The target was Beta/Gamma crystallin from an unclassified Streptomyces.

Target sequence: MALLILNRLHCNETTDGPGADDIYIKVGNERVWGEQEFGDEQERNIGVSRLFGSKVRVAVWEGDDAPSLDDRIGAFWVHSSQVGDGEQAEALTGDGSHYDLYYTVVAE

Starting minibinder sequence: QLSPAEQREQNEILLNLNIEFLNRAAKERSRRGQALLVRYGRAFARYVRSFSGLSPAVQKNLRKVEEYVAAKAPVAAEVAAEEARQ

Here is the predicted structure of the unmutated complex.
């Protein structure tokens, strides 16, 4: 068992198309954060946590696009073996965008 | 060493963590849900306490998390005993 902490999300570049992105984050099947508006070079603090077993799926979505697209910005696995690695970043680049999600894995 | 701006951002994230936990705790009515929150709260409190320079707001809300954990620890123990029998 491990504790996932979502620290902050940085937008380097929004998705293709006009206007700002409306972003939400899922951990497993649960929306845990959002919707929050992003423009280029904007960063938002998060501050949510979830217990998980050996691994958990994290996905970042843009909420005003076609609902049929899974993991529109991107998704990745977080593993309990990452305990002790400190704050980490995952680059997510779906639909012409670039987001960096900062997260930490700590022991239960 | 954190700059003053970095310290403020860290305290905001830690405060958000405390508030999100307390909001979930206020809504949780089931015994199994409360037992899970006790586990979360113990791990969570340990993480937050590992930081230096905690703001008064973070410290106040962290004490509330710890109070919840202490108050619900008996429920968590009962749930664990029930699960061990199954």
């Amino acid at each position: 068992m491990a504790l996932l902490i979502l620290n902050r999300l940085h937008c380097n570049e929004t998705t293709d198309g006009p206007g700002a992105d409306d972003i939400y984050i899922k951990v497993g099947n649960e929306r845990v954060w959002g919707e929050q508006e992003f423009g280029d070079e904007q960063e938002r603090n998060i501050g949510v946590s979830r217990l998980f077993g050996s691994k958990v799926r994290v996905a970042v979505w843009e909420g005003d696009d076609a609902p049929s697209l899974d993991d529109r910005i991107g998704a990745f696995w977080v593993h309990s073996s990452q305990v002790g690695d400190g704050e980490q970043a995952e680059a997510l680049t779906g639909d012409g965008s670039h987001y960096d999600l900062y997260y930490t894995v700590v022991a239960e | 060493q954190l700059s003053p701006a970095e310290q403020r951002e860290q305290n905001e994230i830690l405060l958000n963590l405390n508030i999100e936990f307390l909001n979930r705790a206020a809504k949780e009515r089931s015994r199994r849900g409360q037992a899970l929150l006790v586990r979360y709260g113990r791990a969570f409190a340990r993480y937050v306490r590992s930081f230096s320079g905690l703001s008064p707001a973070v410290q106040k809300n962290l004490r509330k998390v710890e109070e919840y954990v202490a108050a619900k620890a008996p429920v968590a123990a009962e749930v664990a005993a029930e699960e061990a029998r199954q």

All structures and binding outcomes here were predicted by computation, with no experiments behind them.

## Design 1: E12Y+R39M

E12Y+R39M sharply weakened predicted affinity relative to the starting design, which remained the incumbent. In that design, Glu12 on binder helix 1 hydrogen-bonded to and rested against target Asn45, while Arg39 on helix 2 formed a salt bridge with target Glu108. The variant could not be placed reliably on the target, and neither mutation could be blamed alone.

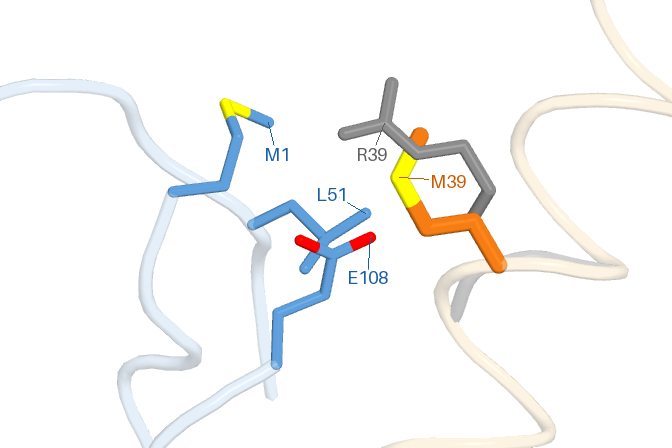
R39M is shown with target Met1, Leu51 and Glu108, with the old side chain gray, the new one orange and target residues blue. Throughout, dashed lines are the polar contacts of just the one model drawn; the description keeps to bonds found in a majority of the models.

## Design 2: Y40H

In silico, Y40H raised affinity greatly, and this design became the incumbent. Tyr40 on helix 2 had lain against target Leu3 and Leu51. Histidine kept both contacts and added packing and a hydrogen bond with target Ser49, although binder Arg24 lost its bond to that serine's backbone. The smaller polar ring probably suited a site where a hydroxyl adjoined two leucines.

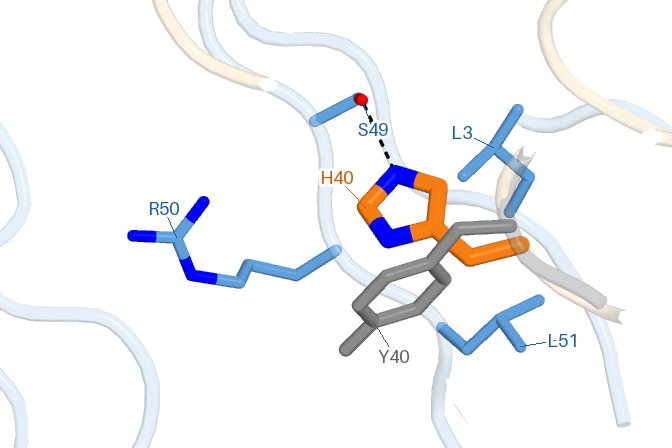
Y40H is shown with target Leu3, Ser49, Arg50 and Leu51.

## Design 3: Y47F

Y47F amounted to a neutral mutation for predicted binding and was not kept. Phenylalanine on helix 2 covered target Ile5 and Val106 as tyrosine had, suggesting that the hydroxyl contributed little.

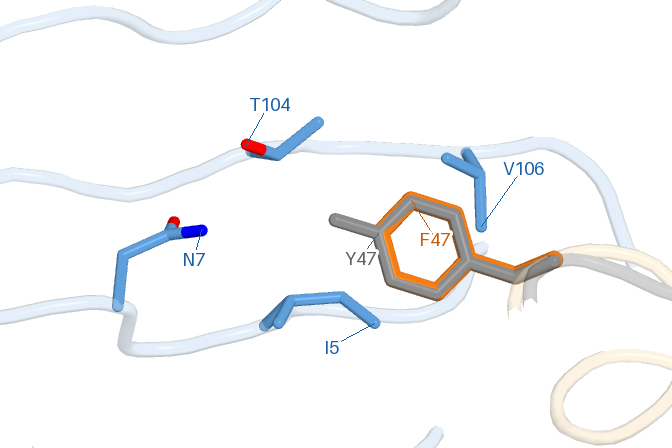
Y47F is shown with target Ile5, Asn7, Thr104 and Val106.

## Design 4: N16I+Y47I

N16I+Y47I underperformed the incumbent in the predictions. On helix 1, Ile16 still touched target Gly47 but could not replace asparagine's hydrogen bond to the backbone of target Ile46. Binder Ile47 reached target Val106 but not Ile5, and binder Leu17 lost its backbone hydrogen bond with target Gly47. Either mutation could have caused the decline.

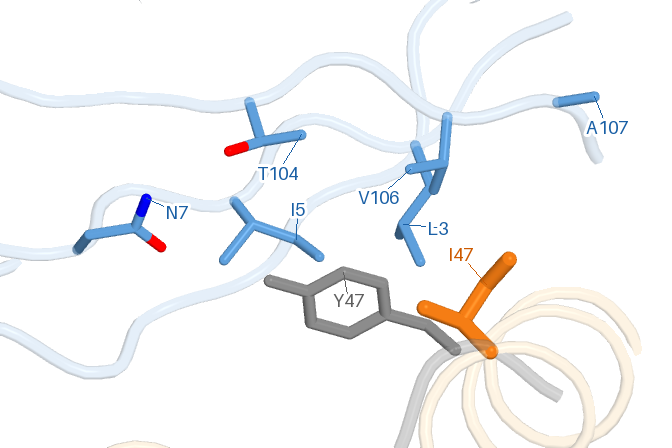
Y47I is shown with target Leu3, Ile5, Asn7, Thr104, Val106 and Ala107.

## Design 5: E20T

For E20T, the prediction was greatly reduced binding. Glu20 on helix 1 had packed against target Val48 and formed a salt bridge with target Arg50. Threonine preserved the packing and bonded to the backbone of target Gly47, but this apparently could not compensate for the missing charge pair.

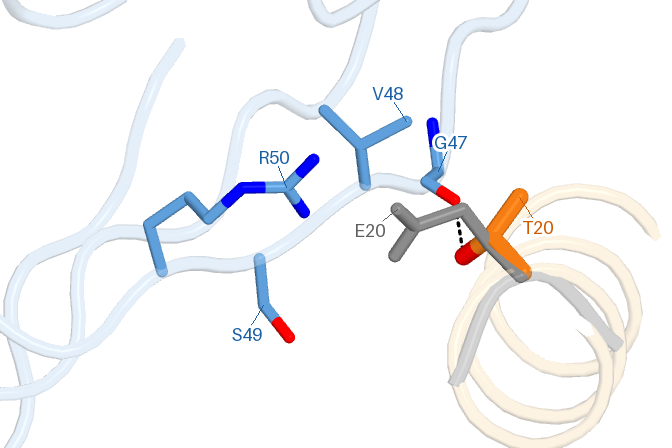
E20T is shown with target Gly47, Val48, Ser49 and Arg50.

## Design 6: I13L

The I13L change seemed to do nothing to modelled binding and was set aside. Ile13 on helix 1 had contacted target Asn7 and Asn45, whereas leucine reached only Asn7. Binder Asn16 and Leu17 also lost hydrogen bonds to the target backbone, so the contacts did not readily explain the tie.

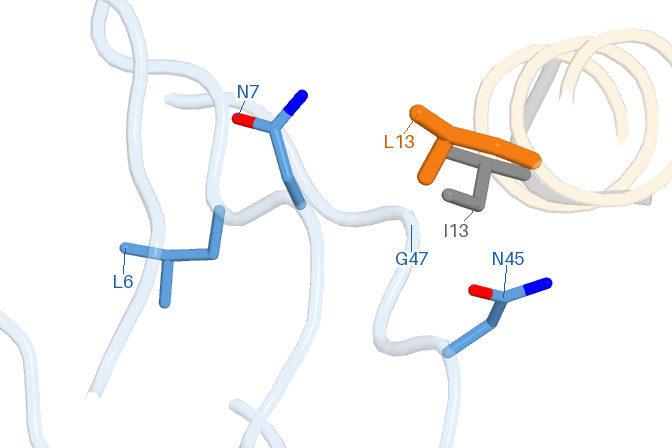
I13L is shown with target Leu6, Asn7, Asn45 and Gly47.

## Design 7: H40K+Y47R

H40K+Y47R severely weakened predicted affinity, and no dependable bound arrangement emerged. Binder His40 had engaged target Leu3, Ser49 and Leu51, and binder Tyr47 had covered target Ile5 and Val106. Two long, positively charged side chains plausibly fitted this largely nonpolar surface poorly, though their effects were not separated.

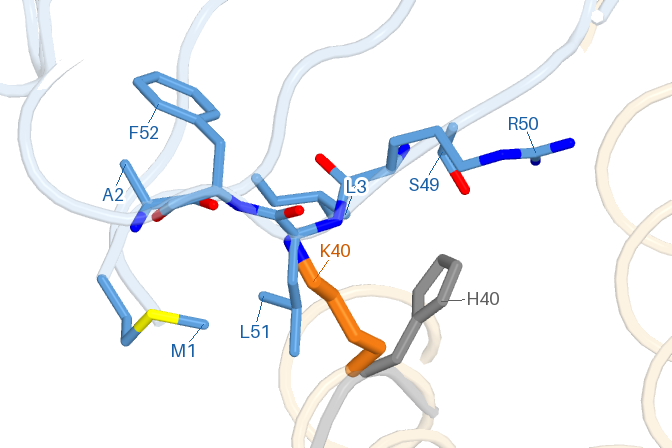
H40K, laid onto the earlier design's pose, is shown with target residues including Leu3, Ser49, Arg50 and Leu51.

## Design 8: E12D+Y47G

In silico, E12D+Y47G lowered affinity steeply. The shorter Asp12 kept the hydrogen bond to target Asn45 but no longer packed against it. Glycine at binder position 47 gave up target Ile5 and Val106, and binder Arg46 lost its bond to the backbone of target Ala107. Glycine may also have destabilized helix 2, but the cost belonged to the pair.

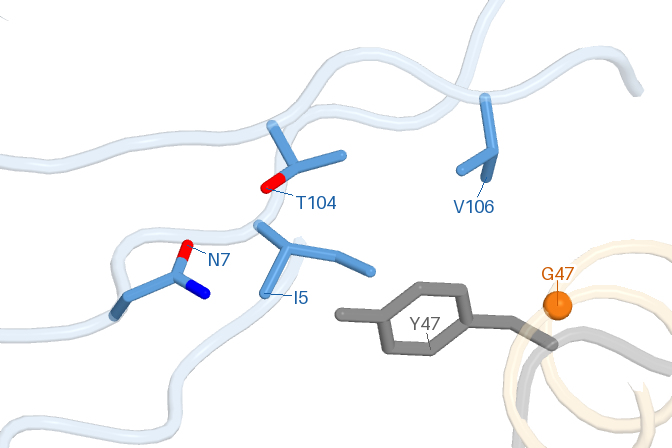
Y47G is shown with target Ile5, Asn7, Thr104 and Val106.

## Design 9: A25G+A70R

A25G+A70R was best read as neutral for predicted binding and was not carried forward. Position 25 on helix 1 and position 70 on helix 3 made no lasting contact with the target before or after mutation.

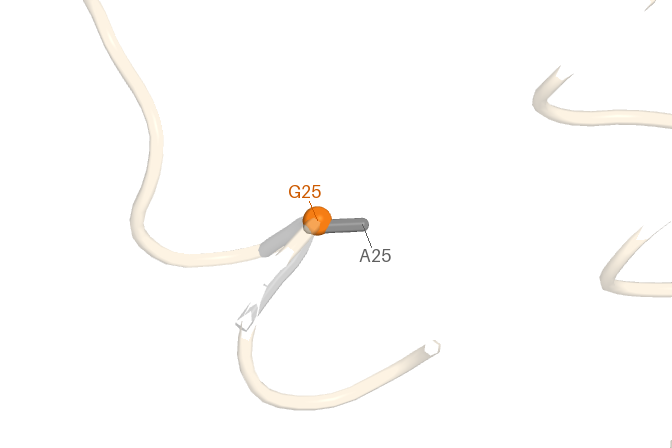
A25G is shown with no target residue near enough to draw.

## Design 10: R24H

R24H matched the incumbent in the predictions without replacing it. Arg24 on helix 1 had leaned against target Arg50, bringing two positive charges together, while histidine only grazed that residue. Reduced repulsion and lost packing may have cancelled out.

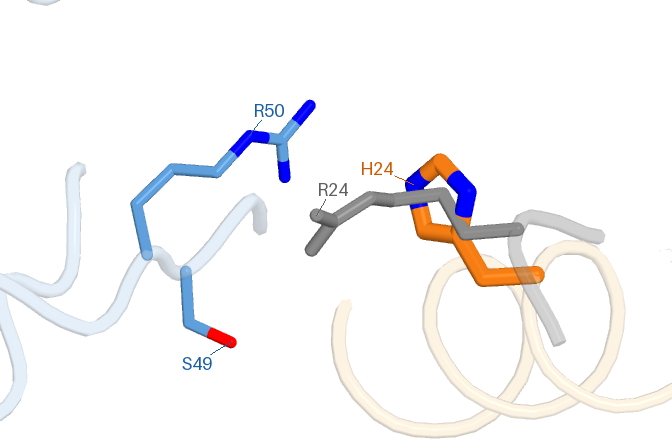
R24H is shown with target Ser49 and Arg50.

## Design 11: L17H+H40N

The predicted call on L17H+H40N was essentially unchanged binding, so the incumbent stayed. On helix 1, His17 retained leucine's contacts along target Gly47, Val48 and Ser49, lost target Ile5 and added a hydrogen bond to Ser49. Binder Asn40 still bonded to that serine and touched target Leu51, but no longer Leu3. Binder Phe44 now packed against target Leu3 and Ile5, perhaps making up the difference.

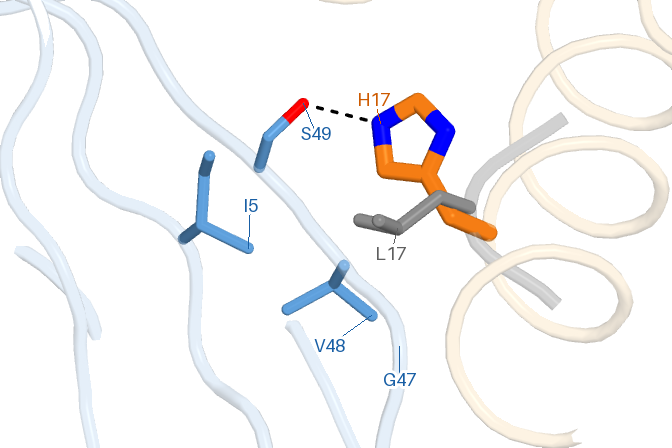
L17H is shown with target Ile5, Gly47, Val48 and Ser49.

## Design 12: E9Q+A43V

The E9Q+A43V change appeared to help computed binding, and both mutations joined Y40H in the incumbent. Glu9 on helix 1 had only brushed target Asn45, whereas neutral glutamine, able to donate hydrogen bonds, bonded to both target Glu43 and Asn45. On helix 2, Ala43 had touched only target Glu108, and the larger valine also reached target Leu3 and Val106.

Elsewhere, binder Ile13 gained contact with target Arg8, and binder Arg46 lost a bond to the backbone of target Glu108. Better polar pairing and fuller packing were both plausible causes, but neither mutation was tested alone.

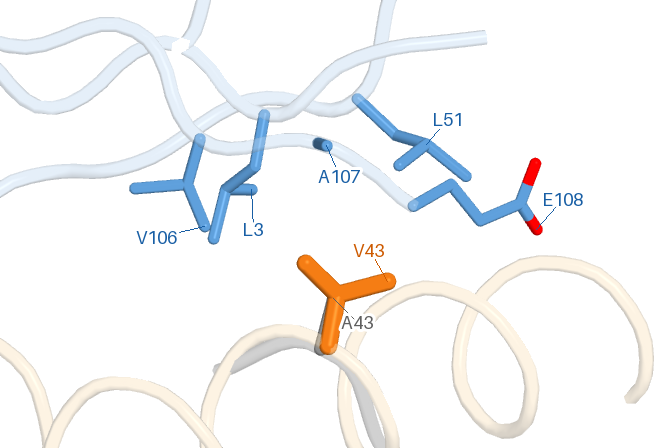
A43V is shown with target Leu3, Leu51, Val106, Ala107 and Glu108.

## Design 13: I13N+R46M

I13N+R46M weakened predicted affinity relative to the new incumbent. Binder Ile13 had nestled against target Asn7, Arg8 and Asn45, but asparagine made only a faint contact with Asn45. On helix 2, Met46 lost arginine's hydrogen bond to the backbone of target Ala107. Binder Asn16 also disengaged, and extra packing by binder Arg39 apparently did not offset these losses.

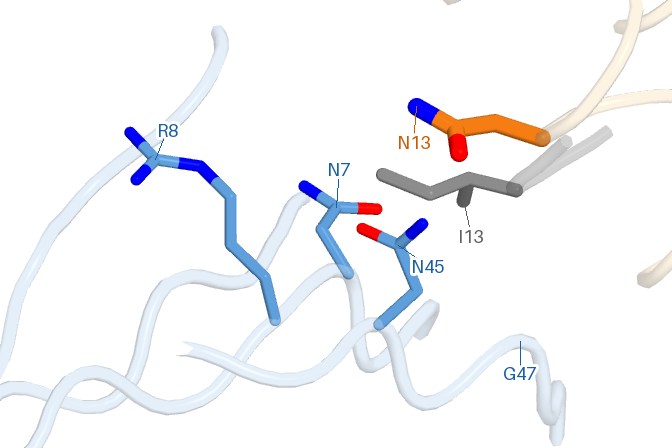
I13N is shown with target Asn7, Arg8, Asn45 and Gly47.

## Design 14: E20D

In silico, E20D left affinity about the same and was not adopted. Aspartate preserved the packing against target Val48 and the salt bridge with target Arg50, adding a bond to the backbone of target Ser49. Set beside E20T, this suggested that negative charge mattered more than side-chain length.

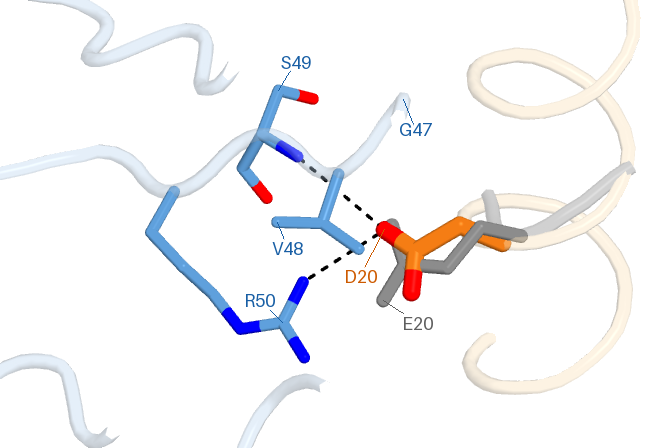
E20D is shown with target Gly47, Val48, Ser49 and Arg50.

## Design 15: L17N+R39D

L17N+R39D counted as neutral for predicted binding, leaving the incumbent in place. Binder Asn17 kept the backbone bond with target Gly47 and traded packing against target Ile5 and Ser49 for hydrogen bonds to that serine. Binder Asp39 replaced the salt bridge to target Glu108 with a like-charge encounter. Either that bridge mattered little or the new bonds masked its loss.

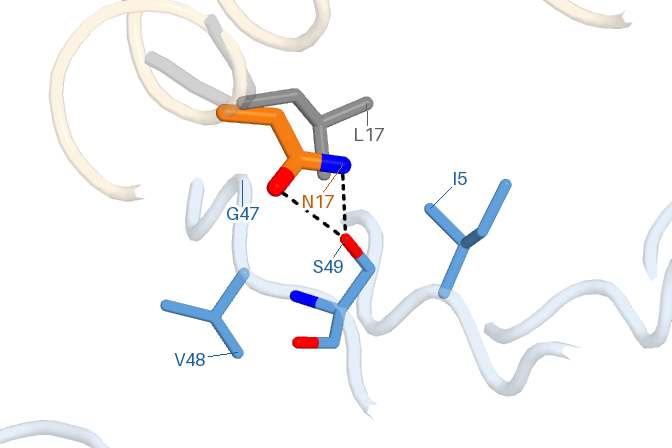
L17N is shown with target Ile5, Gly47, Val48 and Ser49.

## Design 16: Y47Q

Y47Q drew level with the incumbent in the predictions and was not retained. Glutamine held on to target Val106 but not Ile5, and binder Val43 lost contact with Val106. An aromatic ring therefore seemed dispensable at this position.

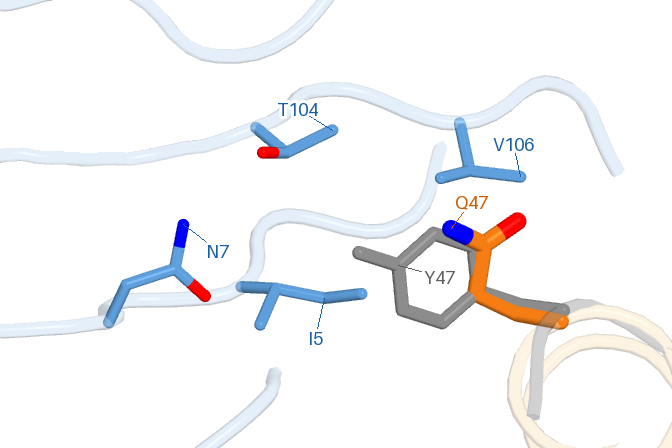
Y47Q is shown with target Ile5, Asn7, Thr104 and Val106.

## Design 17: I13K

For I13K, the computed verdict was reduced binding. Lysine exchanged isoleucine's packing against target Asn7, Arg8 and Asn45 for a hydrogen bond to Asn7. Binder Gln9 and Glu12 also lost their hydrogen bonds to the target. A positive charge near target Arg8 may have unsettled this part of helix 1.

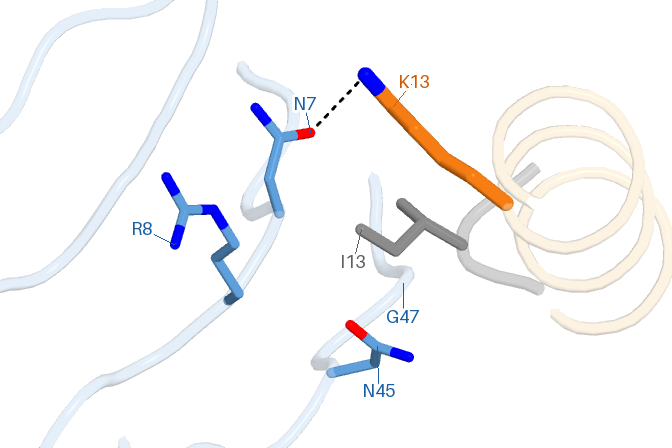
I13K is shown with target Asn7, Arg8, Asn45 and Gly47.

## Design 18: N23R

The N23R change seemed to make no difference to predicted binding and was dropped. Neither asparagine nor arginine at this helix 1 position engaged the target consistently.

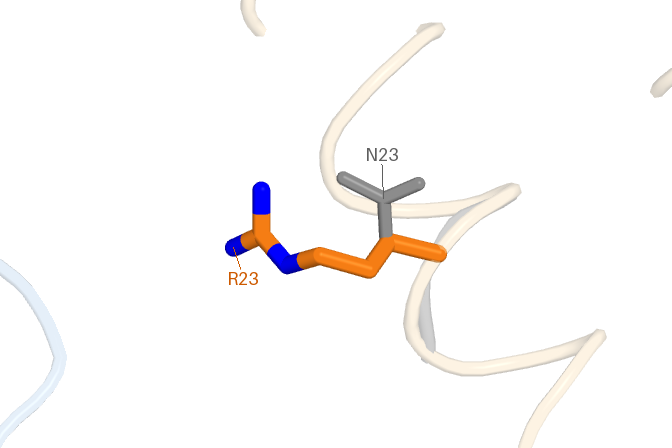
N23R is shown with no target residue within drawing range.

## Design 19: E6R

E6R left predicted affinity much as it was, and the incumbent stood. Glu6 on helix 1 had made no stable target contact. Arginine brought a like charge near target Arg8, with no evident penalty.

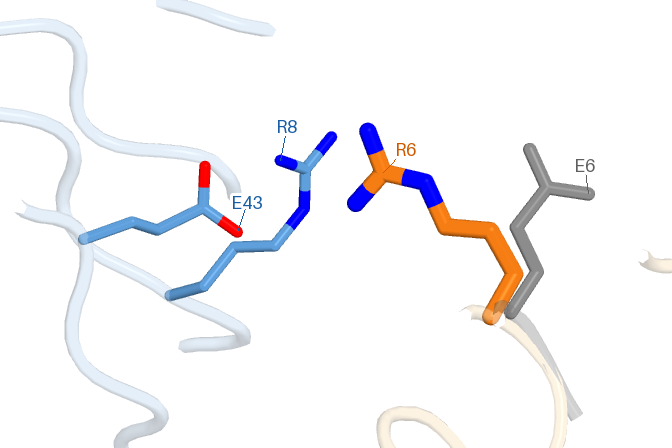
E6R is shown with target Arg8 and Glu43.

## The best design and what the predictions favored

The best design was Design 12, carrying E9Q+Y40H+A43V. Its interface was modelled with confidence, and its predicted binding was far better than that of the start.

Final sequence: QLSPAEQRQQNEILLNLNIEFLNRAAKERSRRGQALLVRHGRVFARYVRSFSGLSPAVQKNLRKVEEYVAAKAPVAAEVAAEEARQ

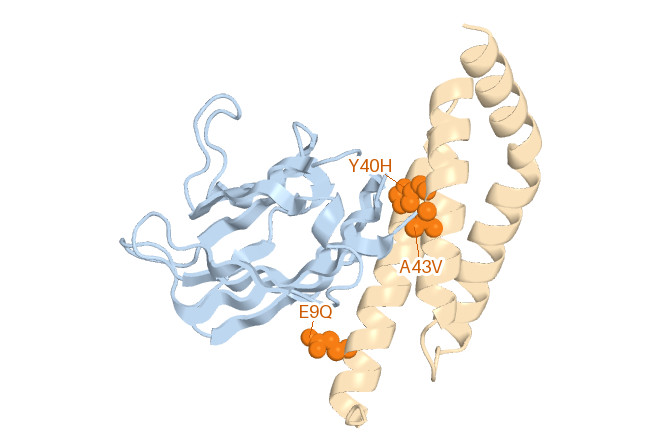
The whole final complex is shown with the target pale blue, the binder pale orange and the side chains that differ from the start as orange spheres.

On binder helix 1, the predictions favored an acidic residue at position 20, either Glu or Asp, opposite target Arg50. They also favored a branched hydrophobic residue, Ile or Leu, at position 13 against target Asn7. Binder Gln9, Glu12 and Asn16 supplied hydrogen bonds along target Glu43, Asn45 and Ile46. Binder position 17 bonded through its backbone to target Gly47 and, in paired mutations, tolerated polar side chains that bonded to target Ser49.

On helix 2, the clearest predicted gain came from His40, a compact hydrogen-bonding partner for target Ser49. Asparagine was tolerated there alongside L17H. Binder Val43, favored together with Gln9, and Tyr47 covered the nonpolar patch of target Leu3, Ile5 and Val106, with Phe or Gln serving about as well at position 47.

The predictions argued against removing the charge at binder position 20 or placing lysine at 13. Paired mutations gave less certain warnings against Tyr at 12, Asn at 13, Ile at 16, Lys at 40, and Arg or Gly at 47. Mutations at positions without steady target contact brought no predicted benefit.